A tryptophan sat in the middle of the site, on a helix of the target, a winged helix-turn-helix transcriptional regulator from Streptomyces. The binder was a 118-residue nanobody.

Target sequence: MTRKRARDTDVCGVTAAVAVIDGKWKTLLLWLLEAGPHRPGELRRKIPDISEKVLTQALREMESDELVHREVHDVVPPKTVYSLTEEGRALSAALAPVAAWGHRRIDRLVAERVVPS

Starting nanobody: QVQLVESGGGLVQAGGSLRLSCVVSGSISSLNYVGWYRQAPGKQRELVAAIFGASSTYYVDSVKGRFTISKDNAKKTVYLQMNSLKPEDTADYFCNLRSFLGEYTNVWGQGTQVTVSS

Computed backbone of the complex, before any changes:
């Protein structure tokens, strides 16, 4: 049997999208940055549980995946600002129906925690 | 304490328009989801339209092209513009606010009735 394995070269679009928002924080960062450019300190204040190291790594990974743009202003001290790219905004918009599905799931799971007597 | 008050419901003939308003009061530190839901008699509450983040919108298929959700952050108000209304749009309409950052909040208004006559 000489059939070429489609799985080795077959990348599902959903799998590709999930790969770039992998981890705990990237979807939150996408949606915060949809509101506009942010400095890292502003993001940390809005996500108090994230460490500076984890935030920096997540933002650099998102930059590498072309979801965010990092601009460094040549002032003293240097000022770094993150914003969404066009691709980041497109991904954020594409996640809206997924978020709607998730909210229905959250509502069901919360209702199930209230045990009828 | 965050509270939501809906208004703008009423009786309208099919093909008509209504604009619903949802005024948000209280201290809001982070607001990443606002939505309109509806519940017809004998049915479960269902999502109609939502804004996720700053401007990403979602509409259930049955209202696409007819309904528009919007918000005015300065007035702390969420709107649902409802055009080309149909009898099947008849329901109680509820505003929903959820915060997913730094603070857990899932707040509902008490609703405003929309009745569309044929």
């Amino acid at each position: 049997m000489t059939r070429k394995r489609a799985r080795d070269t077959d990348v599902c679009g959903v799998t590709a999208a999930v790969a770039v928002i992998d981890g705990k924080w990237k979807t939150l960062l996408l949606w915060l940055l949809e509101a506009g450019p942010h400095r890292p300190g502003e993001l940390r204040r809005k996500i108090p549980d994230i460490s500076e190291k984890v935030l920096t790594q997540a933002l650099r990974e998102m930059e590498s995946d072309e979801l965010v743009h990092r601009e460094v202003h040549d002032v003293v001290p240097p000022k770094t600002v993150y914003s969404l790219t066009e691709e980041g905004r497109a991904l954020s918009a594409a996640l809206a129906p997924v978020a709607a599905w998730g909210h229905r799931r959250i509502d069901r799971l919360v209702a199930e925690r209230v045990v009828p007597s | 304490q965050v509270q939501l008050v809906e208004s703008g419901g009423g009786l309208v003939q099919a093909g008509g328009s209504l604009r619903l308003s949802c005024v948000v009061s209280g201290s809001i530190s982070s607001l990443n989801y606002v939505g309109w839901y509806r519940q017809a008699p004998g049915k479960q509450r269902e999502l109609v339209a939502a804004i996720f983040g700053a401007s990403s919108t979602y509409y259930v298929d049955s209202v696409k092209g007819r309904f528009t959700i919007s918000k005015d952050n300065a007035k702390k108000t969420v709107y649902l513009q409802m055009n080309s209304l149909k009898p099947e749009d008849t329901a109680d309409y509820f505003c929903n606010l959820r915060s997913f950052l730094g603070e857990y909040t899932n707040v509902w208004g008490q609703g405003t009735q929309v009745t569309v006559s044929s």

All structures and effects were computed, and none was measured by experiment. Residues were numbered sequentially along each chain, not by an antibody scheme. Each round began from the best design so far, called the working design.

Round 1. The model suggested that N32D hindered recognition of the target. Binder N32, in CDR1, had only grazed target W31 and L32, and the variant could not be placed with confidence. A negative charge may have been unwelcome beside those hydrophobic side chains. The change was dropped.

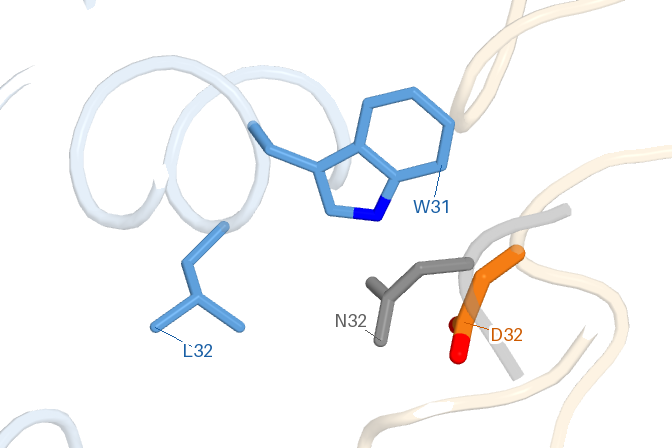
N32D beside target W31 and L32, with the old side chain in gray, the new one in orange and target residues in blue. Dashes in these pictures mark polar contacts in a single prediction; the text counts only contacts that most of the models share.

Round 2. Evaluated Y58M with G102W. This binder was predicted to bind more weakly than the working design. Binder Y58, in CDR2, had rested against target A96, P97 and A100, while G102, in CDR3, had skimmed target K46 and P48. No reliable pose emerged. Either the lost ring or the added bulk could have been responsible, and neither change was kept.

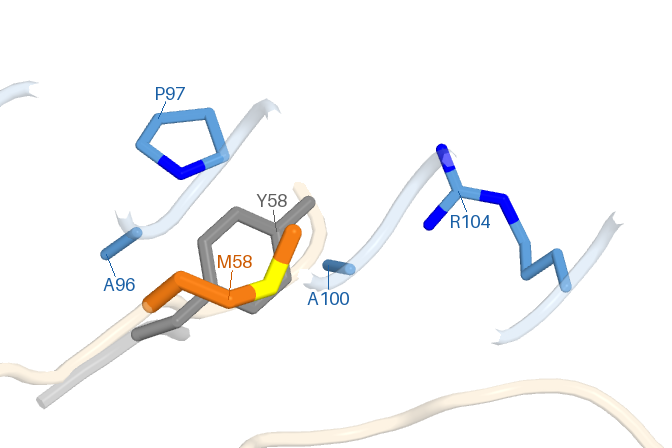
Y58M with target A96, P97, A100 and R104.

Round 3. With Y33Q and L101Y introduced, binding was predicted to improve. In CDR1, binder Y33 had leaned on target H103, and Q33 hydrogen-bonded to it instead. In CDR3, L101 had lain against target L28 and L32, whereas Y101 found no consistent partner. An amide pairs well with histidine, which may explain the gain, but the changes were not separated. Both entered the working design.

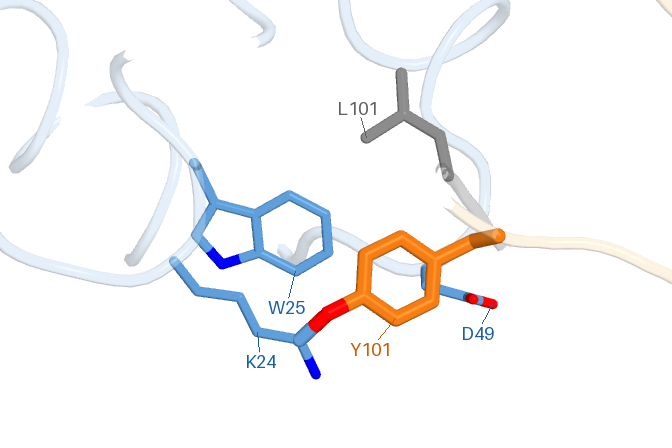
L101Y near target K24, W25 and D49, with the old binder laid onto the new pose.

Round 4. In the G53K variant, the binder's modelled hold on the target was far weaker. Binder G53, in CDR2, had sat just within reach of target W31, and the lysine variant had no dependable placement. A long, charged side chain probably could not be accommodated so near the indole ring. Glycine stayed.

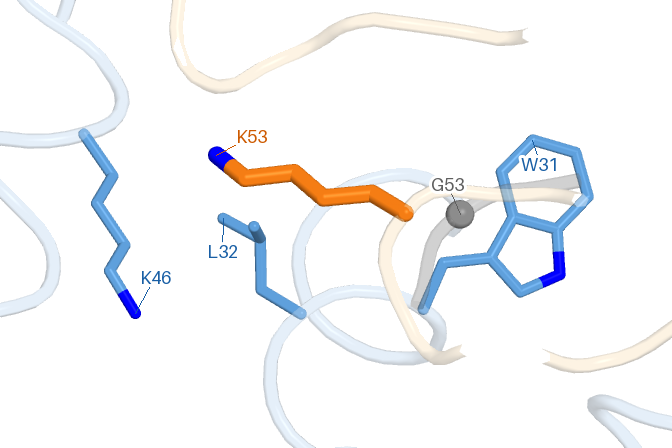
G53K laid onto the earlier design's pose, near target W31, L32 and K46.

Round 5. Note: T57I with R98F was expected to weaken the complex greatly. Binder T57, in CDR2, had only brushed target A96, but R98, in CDR3, had lain against target H103 and formed a salt bridge with D107. The variant's pose was uncertain. Phenylalanine cannot pair with a carboxylate, making the lost bridge a likely cause, though T57I could have contributed. Both were discarded.

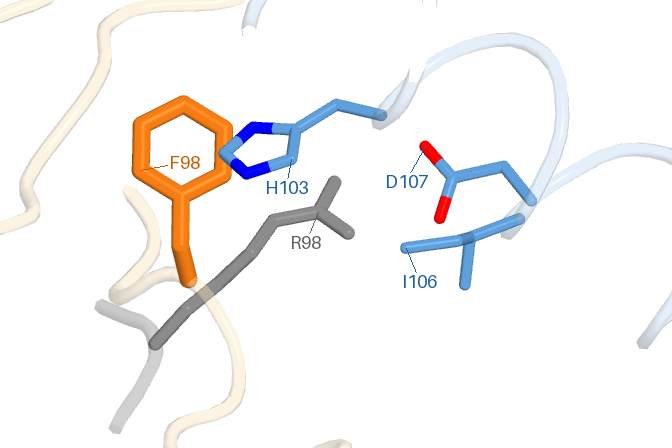
R98F laid onto the earlier design's pose, with target H103, I106 and D107.

Round 6. The variant carrying G53A, S55H and S56T was predicted to gain a great deal of affinity. All three lay in CDR2. Where glycine had hardly reached target W31, A53 packed against both W31 and E34. Binder H55 kept the serine's backbone hydrogen bond to target E34 and traded the side-chain bond for packing. Binder T56 preserved the hydrogen bonds to target E34 and S92 and added contact with A96. The loop seemed to fit more closely while retaining most of its polar pairing. All three were carried forward, with the credit undivided.

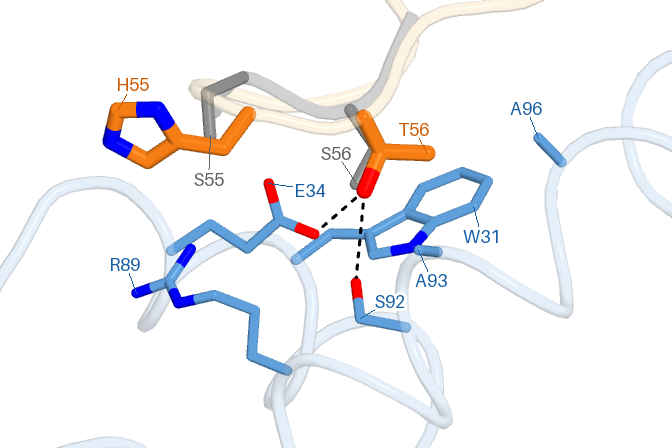
S56T and S55H among target W31, E34, R89, S92, A93 and A96.

Round 7. The model suggested that Y101S had little effect on recognition. In the working design, binder Y101 had by then settled against target L28 and L32, whereas serine only grazed target K46. Elsewhere, binder F100 picked up target L32, and binder R98 and N106 gained hydrogen bonds to target H103 and D107, respectively. These may have offset the missing ring. Tyrosine was retained.

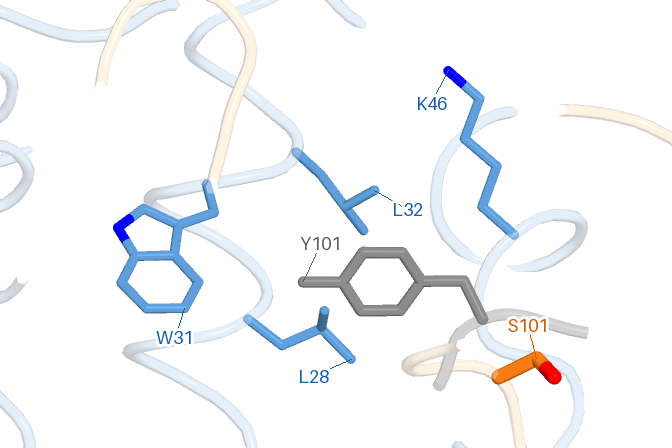
Y101S with target L28, W31, L32 and K46.

Round 8. Evaluated H55N. This binder was computed to bind far more weakly than the working design. Binder H55 had packed against target E34 and made a backbone hydrogen bond to it, and no trustworthy pose was found with asparagine. The smaller amide perhaps could not support the loop as the ring had. Histidine stayed.

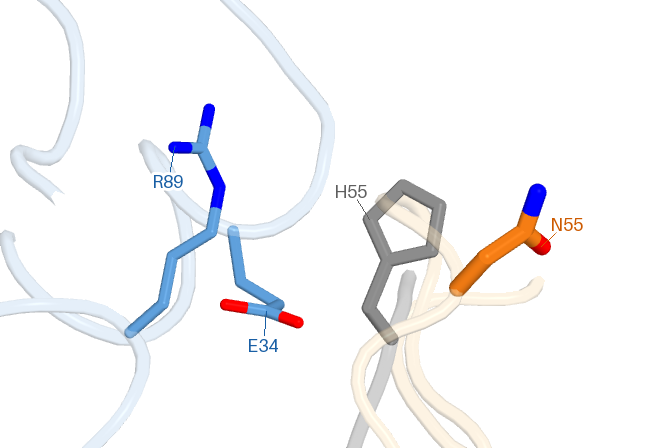
H55N beside target E34 and R89.

Round 9. With F52Y and A54T introduced into CDR2, binding was predicted to weaken sharply. Binder F52 had nestled among target W31, A96, A99, A100 and H103, and A54 had sat against target E34 and A35. The variant could not be positioned reliably. Both changes enlarged closely packed side chains, so crowding was plausible at either. Neither was kept.

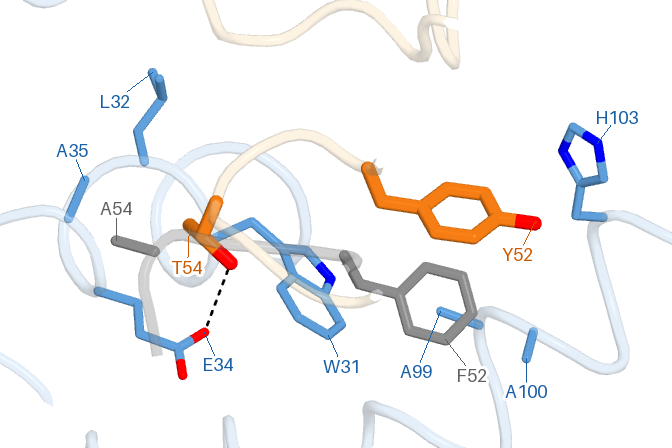
F52Y and A54T with target W31, E34, A35, A99, A100 and H103.

Round 10. In the Y58F variant, the binder's predicted hold was essentially unchanged. Phenylalanine covered target A96, P97 and A100 just as tyrosine had, suggesting that this nonpolar patch used the ring and had little need of the hydroxyl. The working design kept Y58.

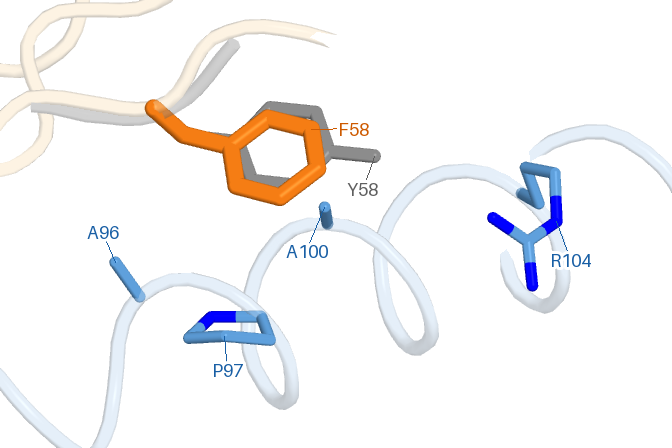
Y58F with target A96, P97, A100 and R104.

Round 11. Note: F100I was expected to strengthen the complex. Both side chains at this CDR3 position touched target L28. The difference appeared next door, where binder Y101 gained packing against target P48 and D49 and a hydrogen bond to D49. The smaller, branched isoleucine may have let its neighbour reach that target loop. F100I joined the working design.

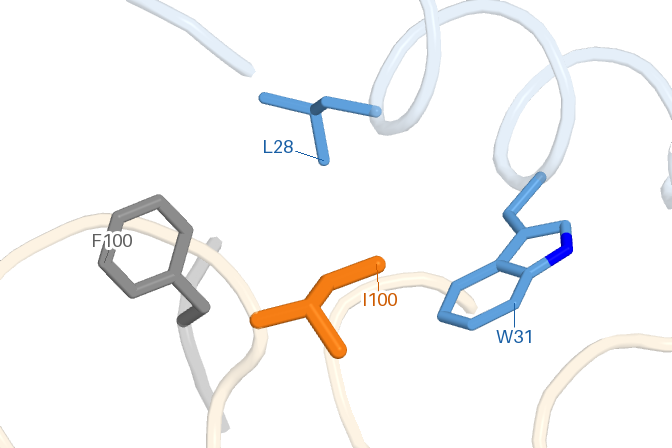
F100I beside target L28 and W31.

Round 12. The variant with A54D and Y101T was predicted to lose much of its affinity. Binder A54 had fitted against target E34 and A35, with a backbone hydrogen bond to E34. Binder Y101 had spanned target W25, L28, I47, P48 and D49, hydrogen-bonding to both the backbone and side chain of D49. With no credible new pose, charge repulsion from target E34 and loss of the tyrosine's reach both remained possible causes. The pair was dropped.

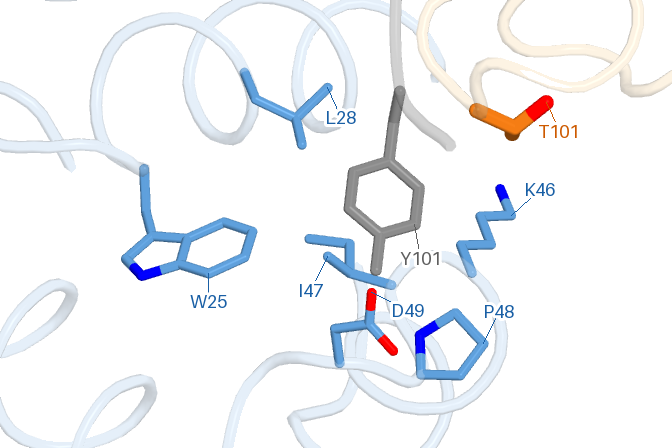
Y101T laid onto the earlier design's pose, with target W25, L28, I47, P48 and D49.

Round 13. The model suggested that L31R left recognition about the same. In CDR1, binder L31 had touched target L32, and arginine lay against target K46 instead, while binder Y104 gained contact with target V110. The exchange appeared roughly even, and leucine stayed.

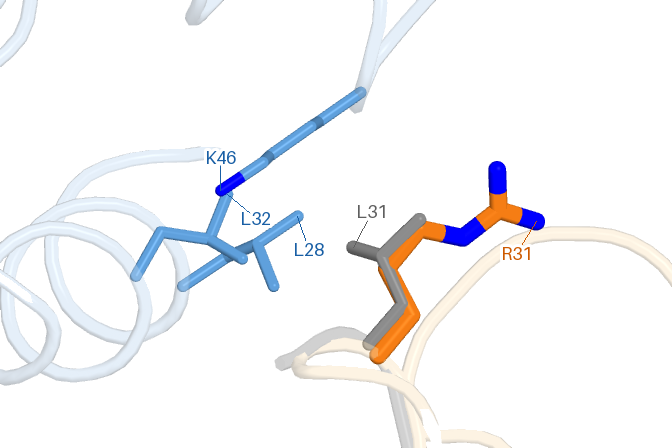
L31R with target L28, L32 and K46.

Round 14. Evaluated F52L, A54H and Y101V together. This binder was predicted to bind far more weakly, and its placement was unresolved. The changes took the ring of binder F52 from between target W31 and H103, put a bulky residue where A54 had met target E34 and A35, and removed the tyrosine that bonded to target D49. Any of these could have hurt, and none was kept.

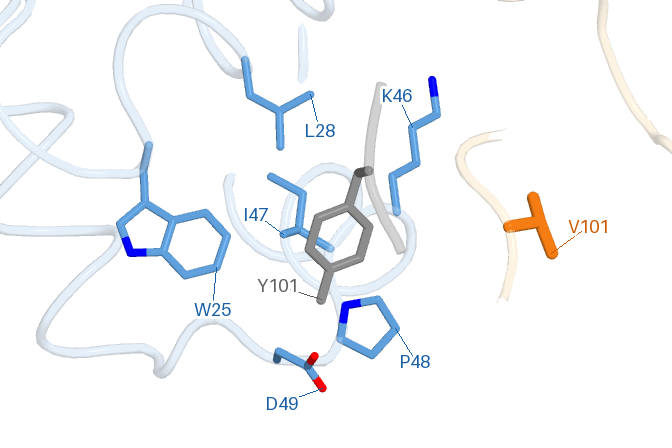
Y101V laid onto the earlier design's pose, with target W25, L28, I47, P48 and D49.

Round 15. With H55S introduced, binding was expected to weaken greatly. Serine made only glancing contact with target E34, without the histidine's packing or backbone hydrogen bond. Binder A54 also lost its backbone bond to E34, and F52 came away from target A100 and H103. New contacts from binder Y104 to target I106, D107 and V110 did not compensate. Serine had bonded to E34 in the starting design, so the need for histidine may have depended on the changes made since. H55 was retained.

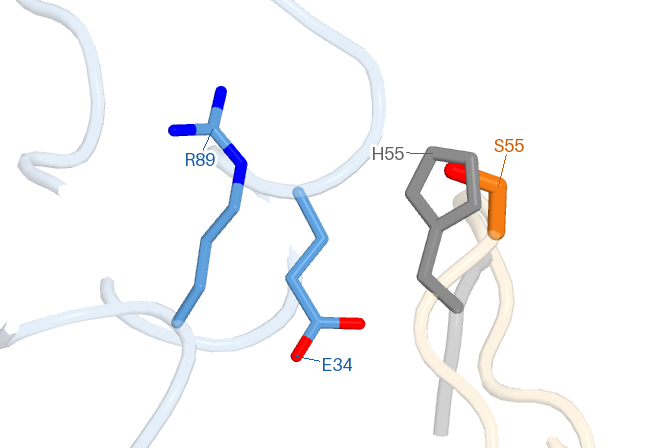
H55S beside target E34 and R89.

Round 16. In the H55K variant, the computed hold on the target was far weaker. In place of the histidine's contacts with target E34, lysine brought a positive charge close to target R89. Binder A54 and T56 lost their backbone bonds to E34, and framework L47 left target A100. Binder I100 gained target W31, and Y104 reached target I106 and D107, but this was not enough. Repulsion may have contributed, although neutral asparagine and serine had also fared badly, pointing to the missing ring as the shared cause. The change was dropped.

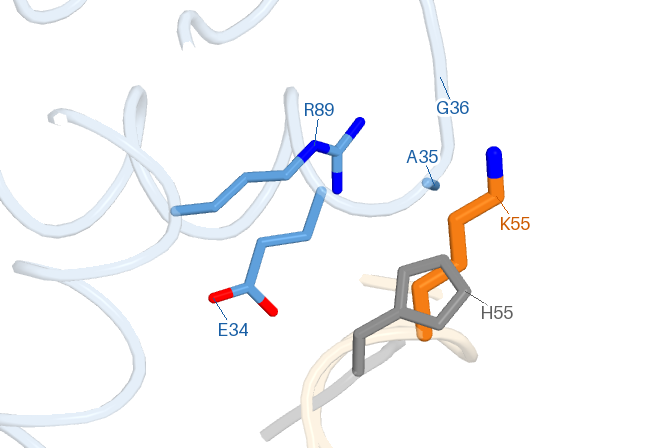
H55K with target E34, A35, G36 and R89.

Round 17. Note: T56S with Y101P was expected to weaken the complex severely. Binder T56 had hydrogen-bonded to target E34 and rested on A93 and A96, while Y101 had reached from target W25 and L28 to the loop bearing D49. No convincing pose was obtained. Serine lacks threonine's methyl group, and proline both removes the phenol and constrains the backbone, so either could have mattered. Neither was kept.

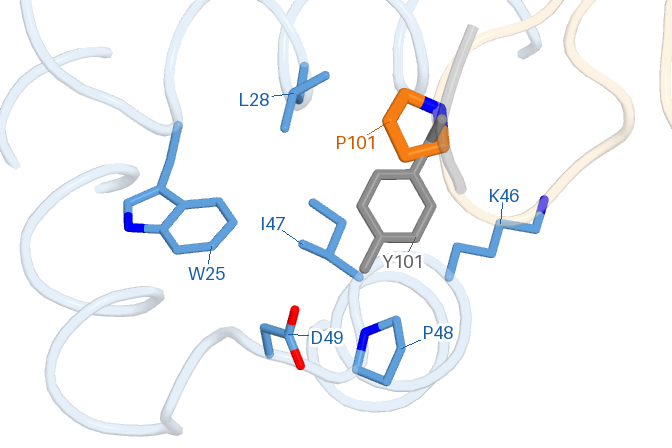
Y101P with target W25, L28, I47, P48 and D49.

Round 18. The F52Y variant was predicted to lose affinity. Tyrosine kept the phenylalanine's packing partners and added a hydrogen bond to the backbone of target A100. However, binder Q33 lost its bond to target H103, and binder Y101 gave up target W25 and P48 while gaining L32. Making room for the hydroxyl may have shifted the binder at the expense of those contacts. Phenylalanine stayed.

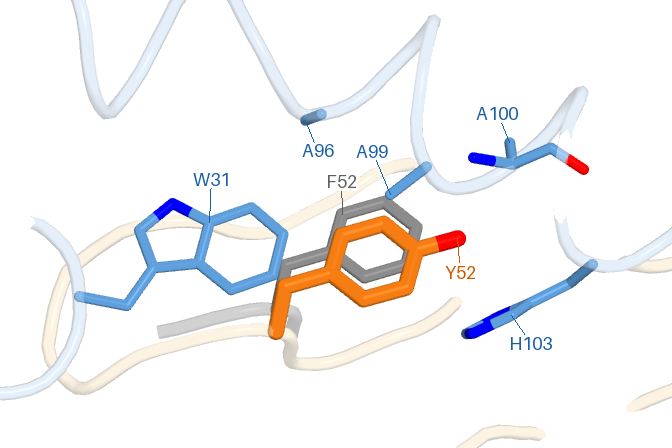
F52Y among target W31, A96, A99, A100 and H103.

The best design overall was the one reached in round 11, carrying Y33Q, G53A, S55H, S56T, F100I and L101Y. It was predicted to bind far better than the starting nanobody, and its interface was modelled with confidence.

Final sequence: QVQLVESGGGLVQAGGSLRLSCVVSGSISSLNQVGWYRQAPGKQRELVAAIFAAHTTYYVDSVKGRFTISKDNAKKTVYLQMNSLKPEDTADYFCNLRSIYGEYTNVWGQGTQVTVSS

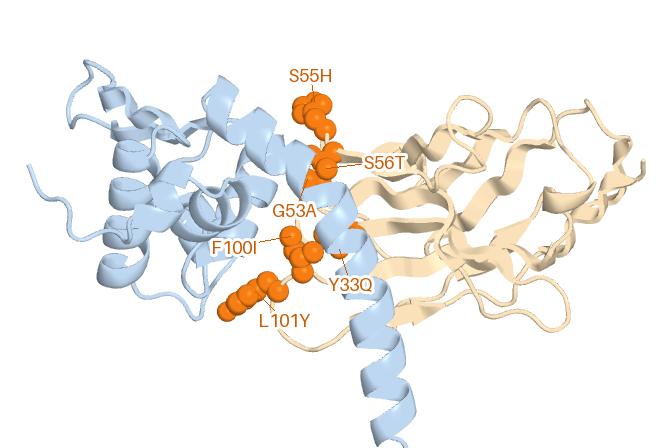
The whole final complex, with the target in pale blue, the binder in pale orange and side chains that differ from the start as orange spheres.

The predictions favored a binder whose CDR2 fitted closely around target W31 and E34. That meant phenylalanine at binder position 52, small residues at 53 and 54, histidine at 55 and threonine at 56, with positions 54 to 56 making backbone hydrogen bonds to E34. Histidine had the firmest support, since each replacement tried alone cost heavily, whereas the residues kept at 53, 54 and 56 were judged only in combinations. At binder position 58, tyrosine and phenylalanine served equally against target A96, P97 and A100.

Outside CDR2, the favored binder offered Q33 to target H103, R98 to target D107 and I100 to target L28, with Y101 reaching the target loop at P48 and D49. Of these, only the benefit of I100 was isolated. Y101 was replaceable by serine before F100I and was never changed alone afterwards, and binder position 31 accepted leucine or arginine. The predictions argued against aspartate at binder position 32, lysine at 53 or 55 and an added hydroxyl at 52, and, less directly, against enlarging A54 or removing the charge of R98.